# Side-chain changes in a minibinder against a Methanobacterium histidine kinase domain-containing protein

The target is a histidine kinase domain-containing protein from Methanobacterium, possibly a single domain of it.

Target sequence: MAMIYEKLYQSPDLTHLNIKSYVESFVSNLFFLYGVETGTIQTQIEVSDIEMGIDTAIPLGLIINELVTNSLKYAFPEGAKEKKLKISLTKNGELFKLEIADNGVGILESELENPKTLGLQLVKNLVNQLNGTMNINVDNGTMVEVLFEELKYKKRI

Starting binder sequence: SEEKKKKLMKLHDQMMDAAYKILKLELEKEKNGDISEEDFERKWDPLEDILTEKFIKFFEVADQ

Here is the predicted structure of the unmutated complex.
């Protein structure tokens, strides 16, 4: 009965989610939430046409949420010009690389190393959940790089 | 459309609310080792169900 209802519900294939439109919609929703005016920040979203399972896609989305929110909240003080924000997700072999970069004031480094906010604690927790690594480069802004592989979820039937 | 945007905003808020509650529960368990696994799972499982449900709905609406 439950299996029939799941098929009739026509949910997406949870092991093969195409995450491009998901990431694009998630970032667009953040821009609406934080009142970003059209054209005030030059945004570049470069997501390869890749698939991943839901157990990887959920923590990825939450990481993107917190890192983009940090750029929107802290990177661009009033009067900043030529504001840029880049979100990139690519896959090379089995390795995913998430990059989130702004050309702002670069205040993120110390908070990511010793996170005192709940959001940055969430990022560190999720990167660990993905068995990933996080690198931060503060040079004319902040670039955060997260490297991870898809969580290997093996179901034995 | 404005209705699609409102729906995505609500689902996004619900996802993040669940995610923060899960994190707080995990941090509390780390701080207080006296919490039984049964009591932790009883609180954790409904939150994970909400997070997963709202993610799936957000994903489906975003694909419209």
């Amino acid at each position: 009965m439950a299996m029939i209802y799941e098929k009739l519900y026509q949910s997406p294939d949870l092991t093969h989610l195409n995450i491009k439109s998901y990431v694009e919609s998630f970032v667009s929703n953040l821009f609406f939430l934080y009142g970003v005016e059209t054209g005030t920040i030059q945004t570049q979203i470069e997501v390869s046409d890749i698939e991943m399972g839901i157990d990887t896609a959920i923590p990825l989305g939450l990481i993107i949420n917190e890192l983009v929110t940090n750029s929107l909240k802290y990177a661009f003080p009033e009067g900043a010009k030529e504001k840029k924000l880049k979100i990139s997700l690519t896959k090379n072999g089995e390795l995913f690389k998430l990059e989130i970069a702004d050309n702002g004031v670069g205040i993120l480094e110390s908070e990511l190393e010793n996170p005192k906010t709940l959001g940055l604690q969430l990022v560190k927790n999720l990167v660990n959940q993905l068995n990933g690594t996080m690198n931060i480069n503060v040079d004319n802004g902040t670039m955060v790089e997260v490297l991870f592989e898809e969580l290997k979820y093996k179901k034995r039937i | 459309s404005e209705e699609k945007k409102k729906k995505l905003m609500k689902l996004h808020d619900q996802m993040m609310d669940a995610a923060y509650k899960i994190l707080k529960l995990e941090l509390e368990k780390e701080k207080n080792g006296d919490i039984s696994e049964e009591d932790f799972e009883r609180k954790w499982d409904p939150l994970e169900d909400i997070l997963t449900e709202k993610f799936i709905k957000f994903f489906e609406v975003a694909d419209q």

All structures and binding outcomes described here are computed predictions rather than measurements.

## Contacts along both binder helices

The first mutant is L27Q/F55M. In the starting binder, L27 on helix 1 only grazes target L118 and Q121, while F55 on helix 2 rests against target L17, Y22, I54, A57 and I58. The pair is predicted to improve binding, and this mutant becomes the template, the design on which further changes are made and against which they are judged.

Q27 now forms a hydrogen bond with target Q121, and M55 lies against target I58. The binder shifts, bringing its K5, L8 and F59 against target L33, F32 and S25, respectively. The added polar contact and the flexibility of methionine may both help, but their contributions cannot be separated.

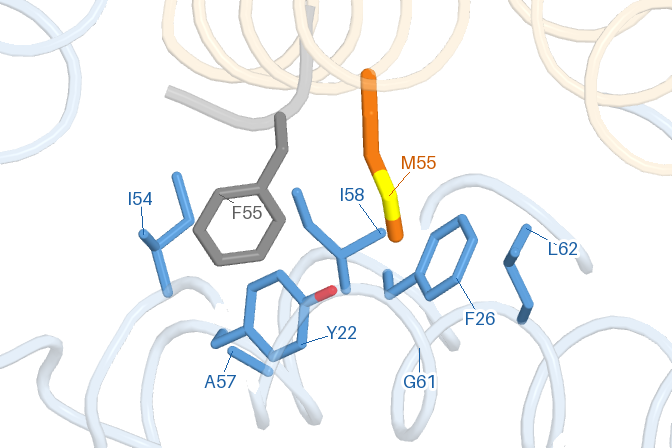
F55M near target Y22, I54, I58 and L62, with the old side chain in gray, the new one in orange and target residues in blue. In every panel, a dashed line is a polar contact in that particular model; the discussion ignores those that don't recur across predictions.

L51H/F59Y alters helix 2, where L51 touches target I58 and L62, and F59 touches target Y22, S25 and F26. Predicted affinity falls sharply. The binder can no longer be placed reliably, so its new contacts are unknown. Both changes bring polar groups to largely nonpolar contacts, and the cost of burying either is a plausible cause.

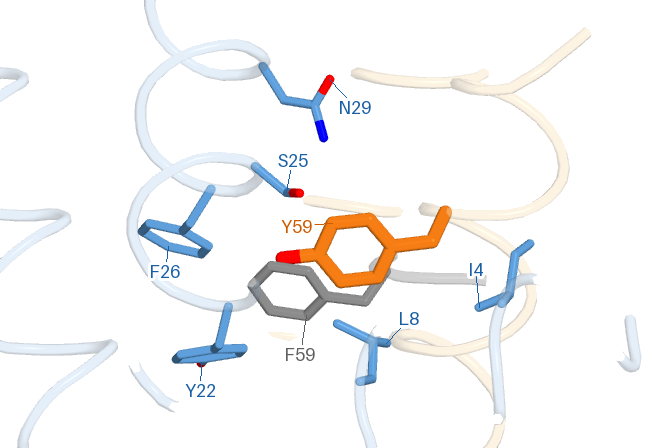
F59Y with target I4, L8, Y22, S25, F26 and N29.

On helix 1, K5F/Y20T replaces a lysine lying along target F32 and L33, and a tyrosine that hydrogen-bonds to target E66 while contacting target L118, G119 and L122. The mutant ranks far lower and yields no dependable binding orientation. Threonine is probably too short to do the work of Y20, although the ring at position 5 could also interfere.

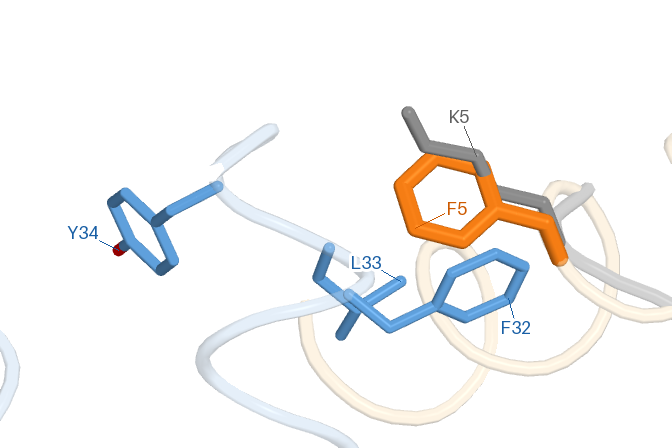
K5F beside target F32, L33 and Y34, with the mutant overlaid on the template's pose.

K5N/L23T shortens the same lysine, along with a leucine that sits against target Q121, L122 and N125. The combination is computed to be strongly unfavorable. N5 only brushes target N29, and T23 meets target L118, Q121 and L122. The binder moves, losing the Q27 hydrogen bond and the contact between its L8 and target F32. Shorter, polar side chains may offer too little hydrocarbon surface to hold helix 1 in place.

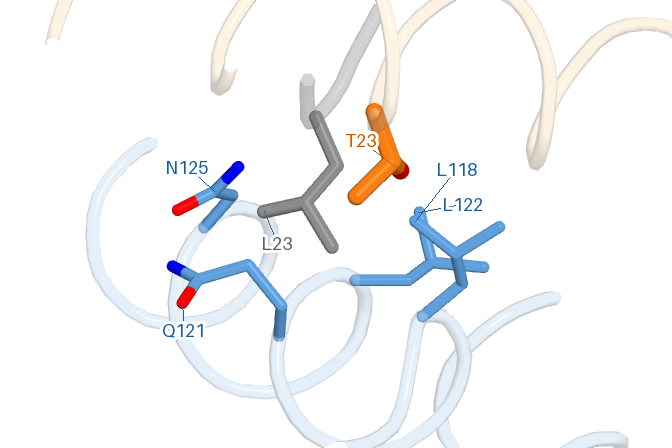
L23T among target L118, Q121, L122 and N125.

In E48D/I56A, the original glutamate has no stable partner, and the isoleucine contacts target I4, Y5, L8 and I54. Predicted affinity rises, and both changes join L27Q/F55M in the template. D48 forms a salt bridge with target R156, A56 fits against target L8 and Y9, and binder F59 gains target I4. The shorter acid may present its charge better, while alanine may let the target's N-terminal helix settle more comfortably against helix 2. Either change could account for the gain.

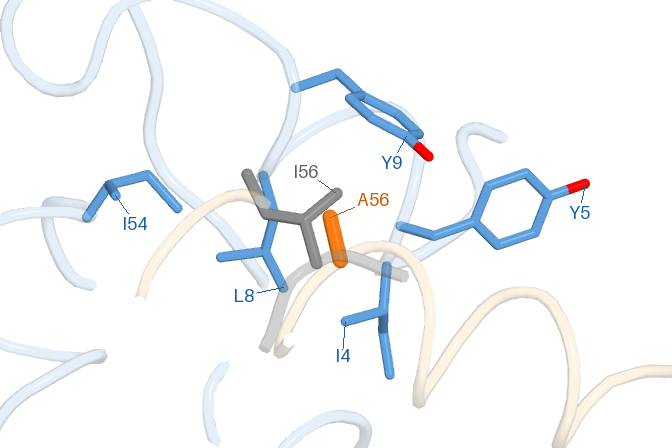
I56A with target I4, Y5, L8, Y9 and I54.

## The helix 1 face and its periphery

K5R/H12N changes the lysine beside target F32 and L33, and a histidine that touches target L33 and hydrogen-bonds to target N65. The mutant ranks about level with the template, which is retained. N12 reproduces the histidine's contacts, and R5 keeps the lysine's while adding a hydrogen bond to the backbone of target L33. Each replacement seems to preserve the chemistry that matters, and the extra bond brings no evident net benefit.

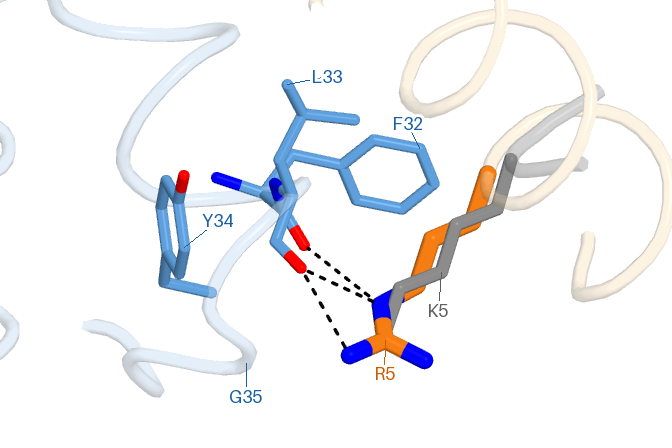
K5R next to target F32, L33, Y34 and G35.

M16Y/D45S replaces a methionine resting on target L62 and an aspartate at the fringe of target R156. It is predicted to impair binding severely. Y16 hydrogen-bonds to target N65 and E66, while S45 has no lasting contact. Elsewhere, A19 trades target L62 for L122, and A56 and F59 lose target Y9 and I4, respectively. The bulky ring may make its new bonds at the expense of the wider fit.

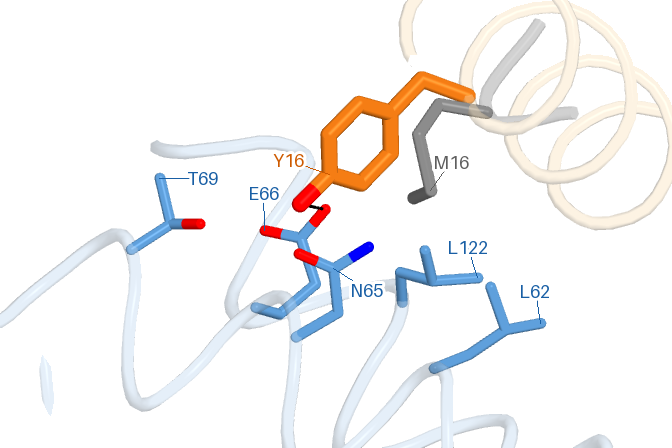
M16Y with target L62, N65, E66, T69 and L122.

In the template, A19 contacts target L62 and E60 contacts target Y5. Changing both, as A19E/E60R, lowers predicted affinity greatly. E19 lies against target L62 and L122, R60 meets target E6, and binder M15 and M16 lose target F26 and L62, respectively. A larger, charged side chain between leucines is the likelier problem, though E60R may contribute.

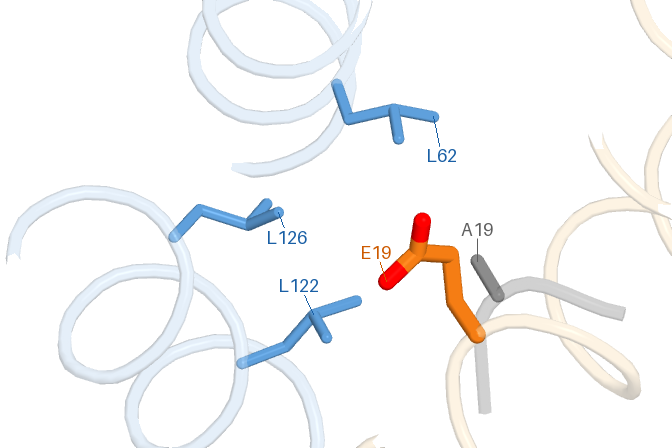
A19E facing target L62, L122 and L126.

H12L/E41V exchanges the histidine bonded to target N65 and a glutamate with no regular partner. This mutant ranks lower. L12 makes only glancing contact with target F26, L30, L33 and N65, and V41 scarcely reaches target R156. Because asparagine keeps the hydrogen bond and is tolerated at position 12, the loss of that bond is a reasonable explanation, although it is not tested alone.

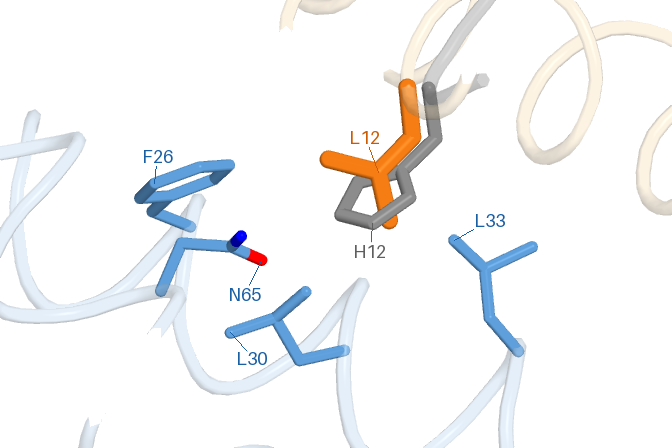
H12L among target F26, L30, L33 and N65.

S1F/E60R involves both ends of the binder, where S1 skims target F32 and E60 leans on target Y5. The result is computed to be unfavorable. F1 engages target F32 no more closely than serine does, R60 has no consistent contact, and binder D63 also loses target Y5. Both mutants containing E60R rank lower, which suggests that glutamate suits this position better.

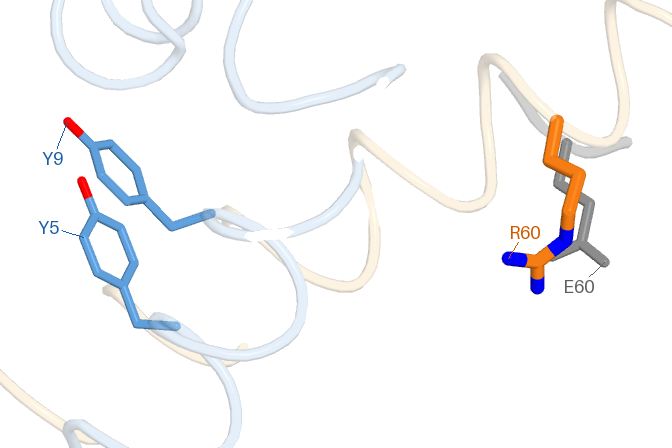
E60R near target Y5 and Y9.

K5R/E53D pairs the lysine on target F32 and L33 with a helix 2 glutamate that lacks a steady partner. Predicted affinity is essentially unchanged, and neither change is kept. R5 maintains the packing and hydrogen-bonds to the backbone of both target residues, while D53 bonds to target Y9. Such peripheral bonds probably gain little because water competes for the same groups.

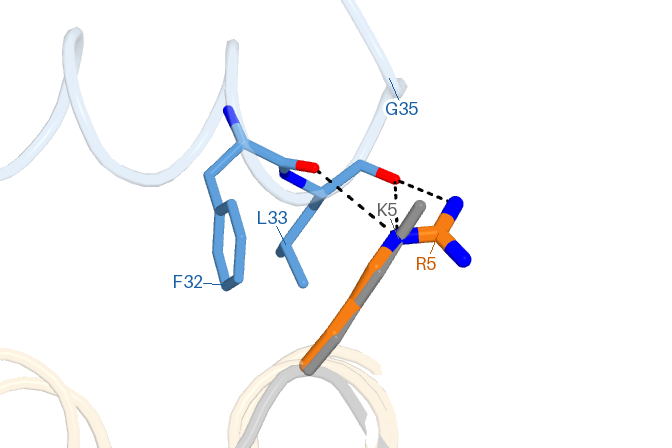
K5R alongside target F32, L33 and G35.

K5R/K7E combines the same lysine replacement with a charge reversal at K7, which has no persistent target contact. The ranking hardly moves, so the template stands. R5 touches target F32 and bonds to the backbone of target L33, and E7 stays unengaged. Position 5 appears to accept either long basic residue, and position 7 either charge.

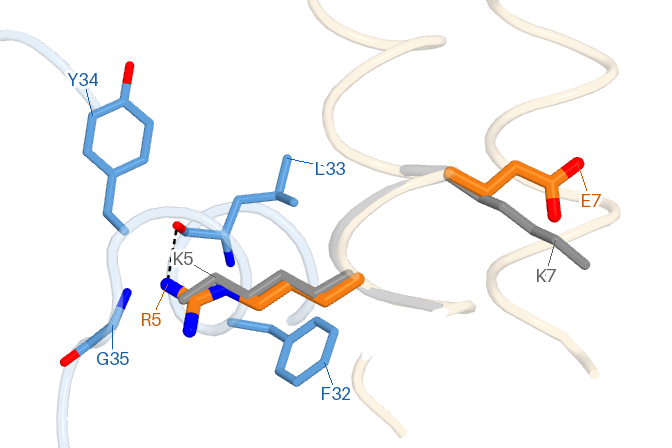
K5R and K7E with target F32, L33, Y34 and G35.

## Helix 2 beside target I58 and Y9

Q27L/M55F restores starting residues where Q27 hydrogen-bonds to target Q121 and M55 contacts target L8, I58 and L62. Predicted affinity drops steeply. L27 only grazes target Q121, and F55 settles against target Y22, I54, A57 and I58. The binder shifts, separating A56 from target Y9 and F59 from target I4 and Y5. The ring seems to find good local packing in an orientation that suits its neighbors poorly, and the missing hydrogen bond may add to the cost.

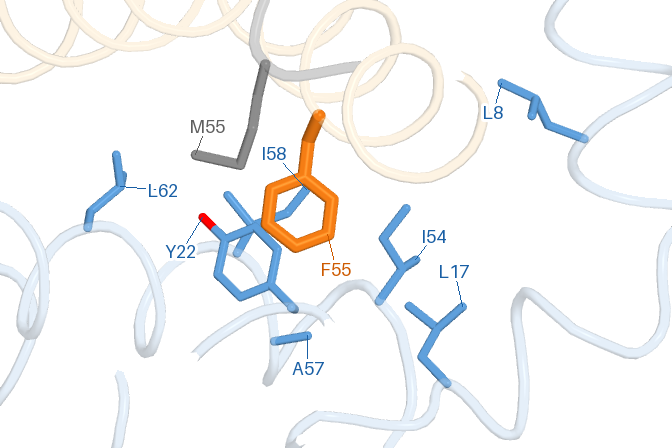
M55F among target L8, Y22, I54, A57, I58 and L62.

T52I/M55F replaces that methionine while leaving Q27 in place, and also changes a threonine in light contact with target L8 and I58. It ranks far below the template. I52 meets target Y5 and I58, and F55 meets target Y22, I58 and L62, but A56 loses target L8 and F59 again loses target I4 and Y5. The recurring pattern points to phenylalanine at position 55, although neither mutant isolates it.

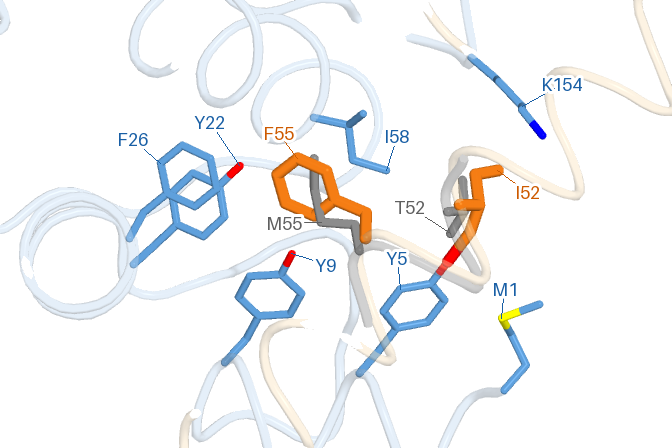
M55F and T52I with target Y5, Y9, Y22, F26 and I58.

D39E/E53D alters the length of two acidic side chains, neither in stable contact with the target. The pair is computed to be about neutral and is not carried forward. E39 remains free, D53 again hydrogen-bonds to target Y9, and A56 picks up target Y5. As with K5R/E53D, this added bond appears to be worth little.

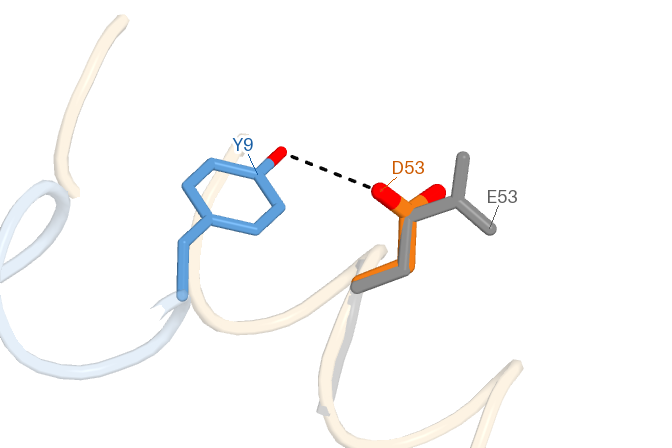
E53D beside target Y9.

## Polar contacts around target E66, N125 and R156

Y20W/D48E changes the tyrosine that bonds to target E66 and rests on target L118 and L122, together with the aspartate paired with target R156. A large fall in predicted affinity follows. W20 contacts target G119 and L122 without the hydrogen bond, and E48 gives up the salt bridge for a faint contact with target K154. Both changes are chemically conservative, so exact reach and geometry probably matter at one or both sites.

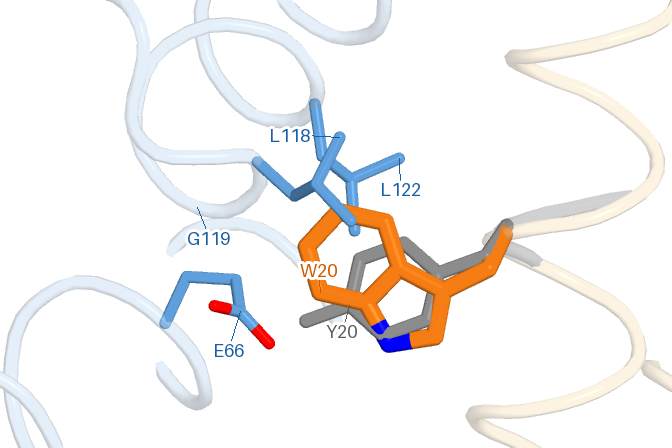
Y20W with target E66, L118, G119 and L122.

In D49K/D63A, the first aspartate originally forms a salt bridge with target R156, and the second lies against target M3 and Y5. The mutant is predicted to impair binding. Neither new residue holds a contact, and A56 and F59 lose packing on the target's N-terminal helix. Lysine may be repelled by the arginine, and alanine may be too short to reach its predecessor's partners.

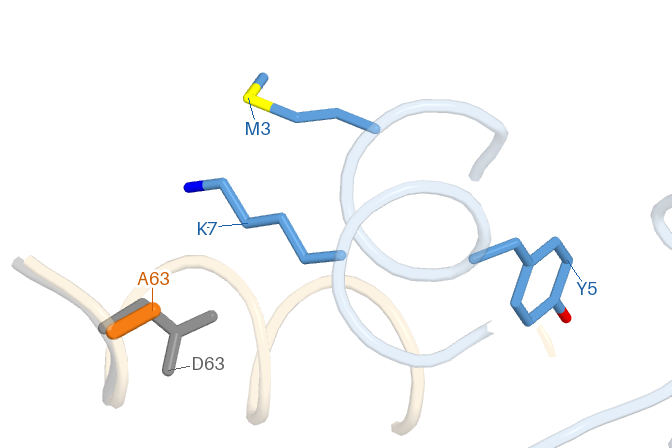
D63A near target M3, Y5 and K7.

Y20M/K24F replaces the tyrosine bonded to target E66 and a lysine with no firm contact in the template. It is computed to be highly unfavorable. The binder changes position, neither M20 nor F24 engages the target steadily, and A19 loses target L62. Mutants with threonine, tryptophan or methionine at position 20 all rank far lower. Each carries another change, but together they suggest a need for tyrosine's ring and hydroxyl.

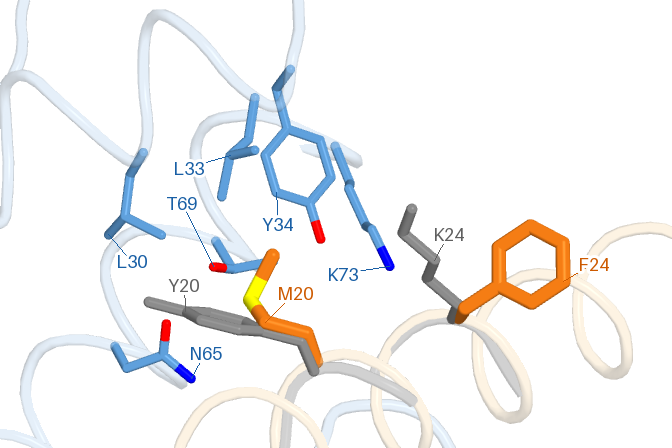
Y20M and K24F with target L30, L33, Y34, N65, T69 and K73, with the template binder overlaid on the mutant's pose.

M16L/E26A alters the methionine on target L62 and a glutamate that hydrogen-bonds to target N125. Predicted affinity falls. L16 only skims target L62, N65 and E66, and A26 touches target I157 in place of the hydrogen bond. Binder F59 and D63 both lose target Y5. Branched leucine may fit less well than methionine, and the lost polar contact could matter as much.

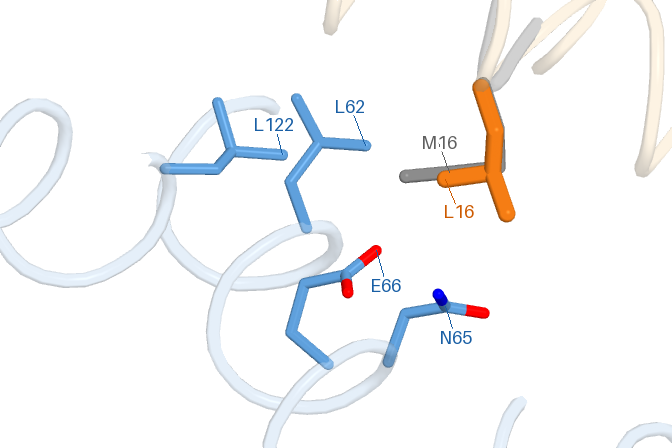
M16L with target L62, N65, E66 and L122.

## The interface as a whole

The best design overall is L27Q/E48D/F55M/I56A. It ranks far higher than the starting binder, and its interface is predicted with confidence.

Final binder sequence: SEEKKKKLMKLHDQMMDAAYKILKLEQEKEKNGDISEEDFERKWDPLDDILTEKMAKFFEVADQ

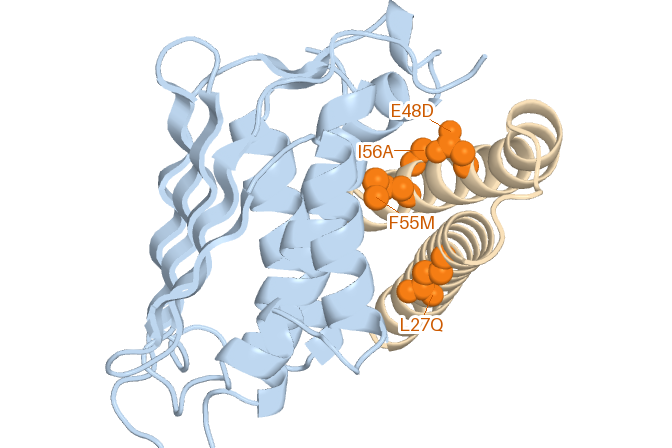
The final complex, with the target in pale blue, the binder in pale orange and the side chains that differ from the start as orange spheres.

The predictions favor a closely fitted nonpolar center. Binder M16, A19, L51 and M55 gather around target L62, while binder M15, F58 and F59 cover target F26. Flexible methionines appear to suit positions 16 and 55, and small alanines positions 19 and 56. The higher-ranking arrangement keeps A56 and F59 against the target's N-terminal helix, L23 against target L122, and a long lysine or arginine at position 5 along target F32.

Around this center, the predictions favor polar groups of suitable reach: tyrosine at 20 for target E66, histidine or asparagine at 12 for target N65, glutamate at 26 for target N125, glutamine at 27 for target Q121, and aspartates at 48 and 49 for target R156. Because all changes come in pairs, these individual preferences remain inferences.

The predictions argue against aromatic rings at 16 or 55, polar or charged groups at 19, 51 or 59, short polar residues at 5 or 23, positive charge at 49 or 60, and replacing Y20. Extra hydrogen bonds at the rim bring little predicted benefit, and new local contacts are best avoided when they displace packing elsewhere.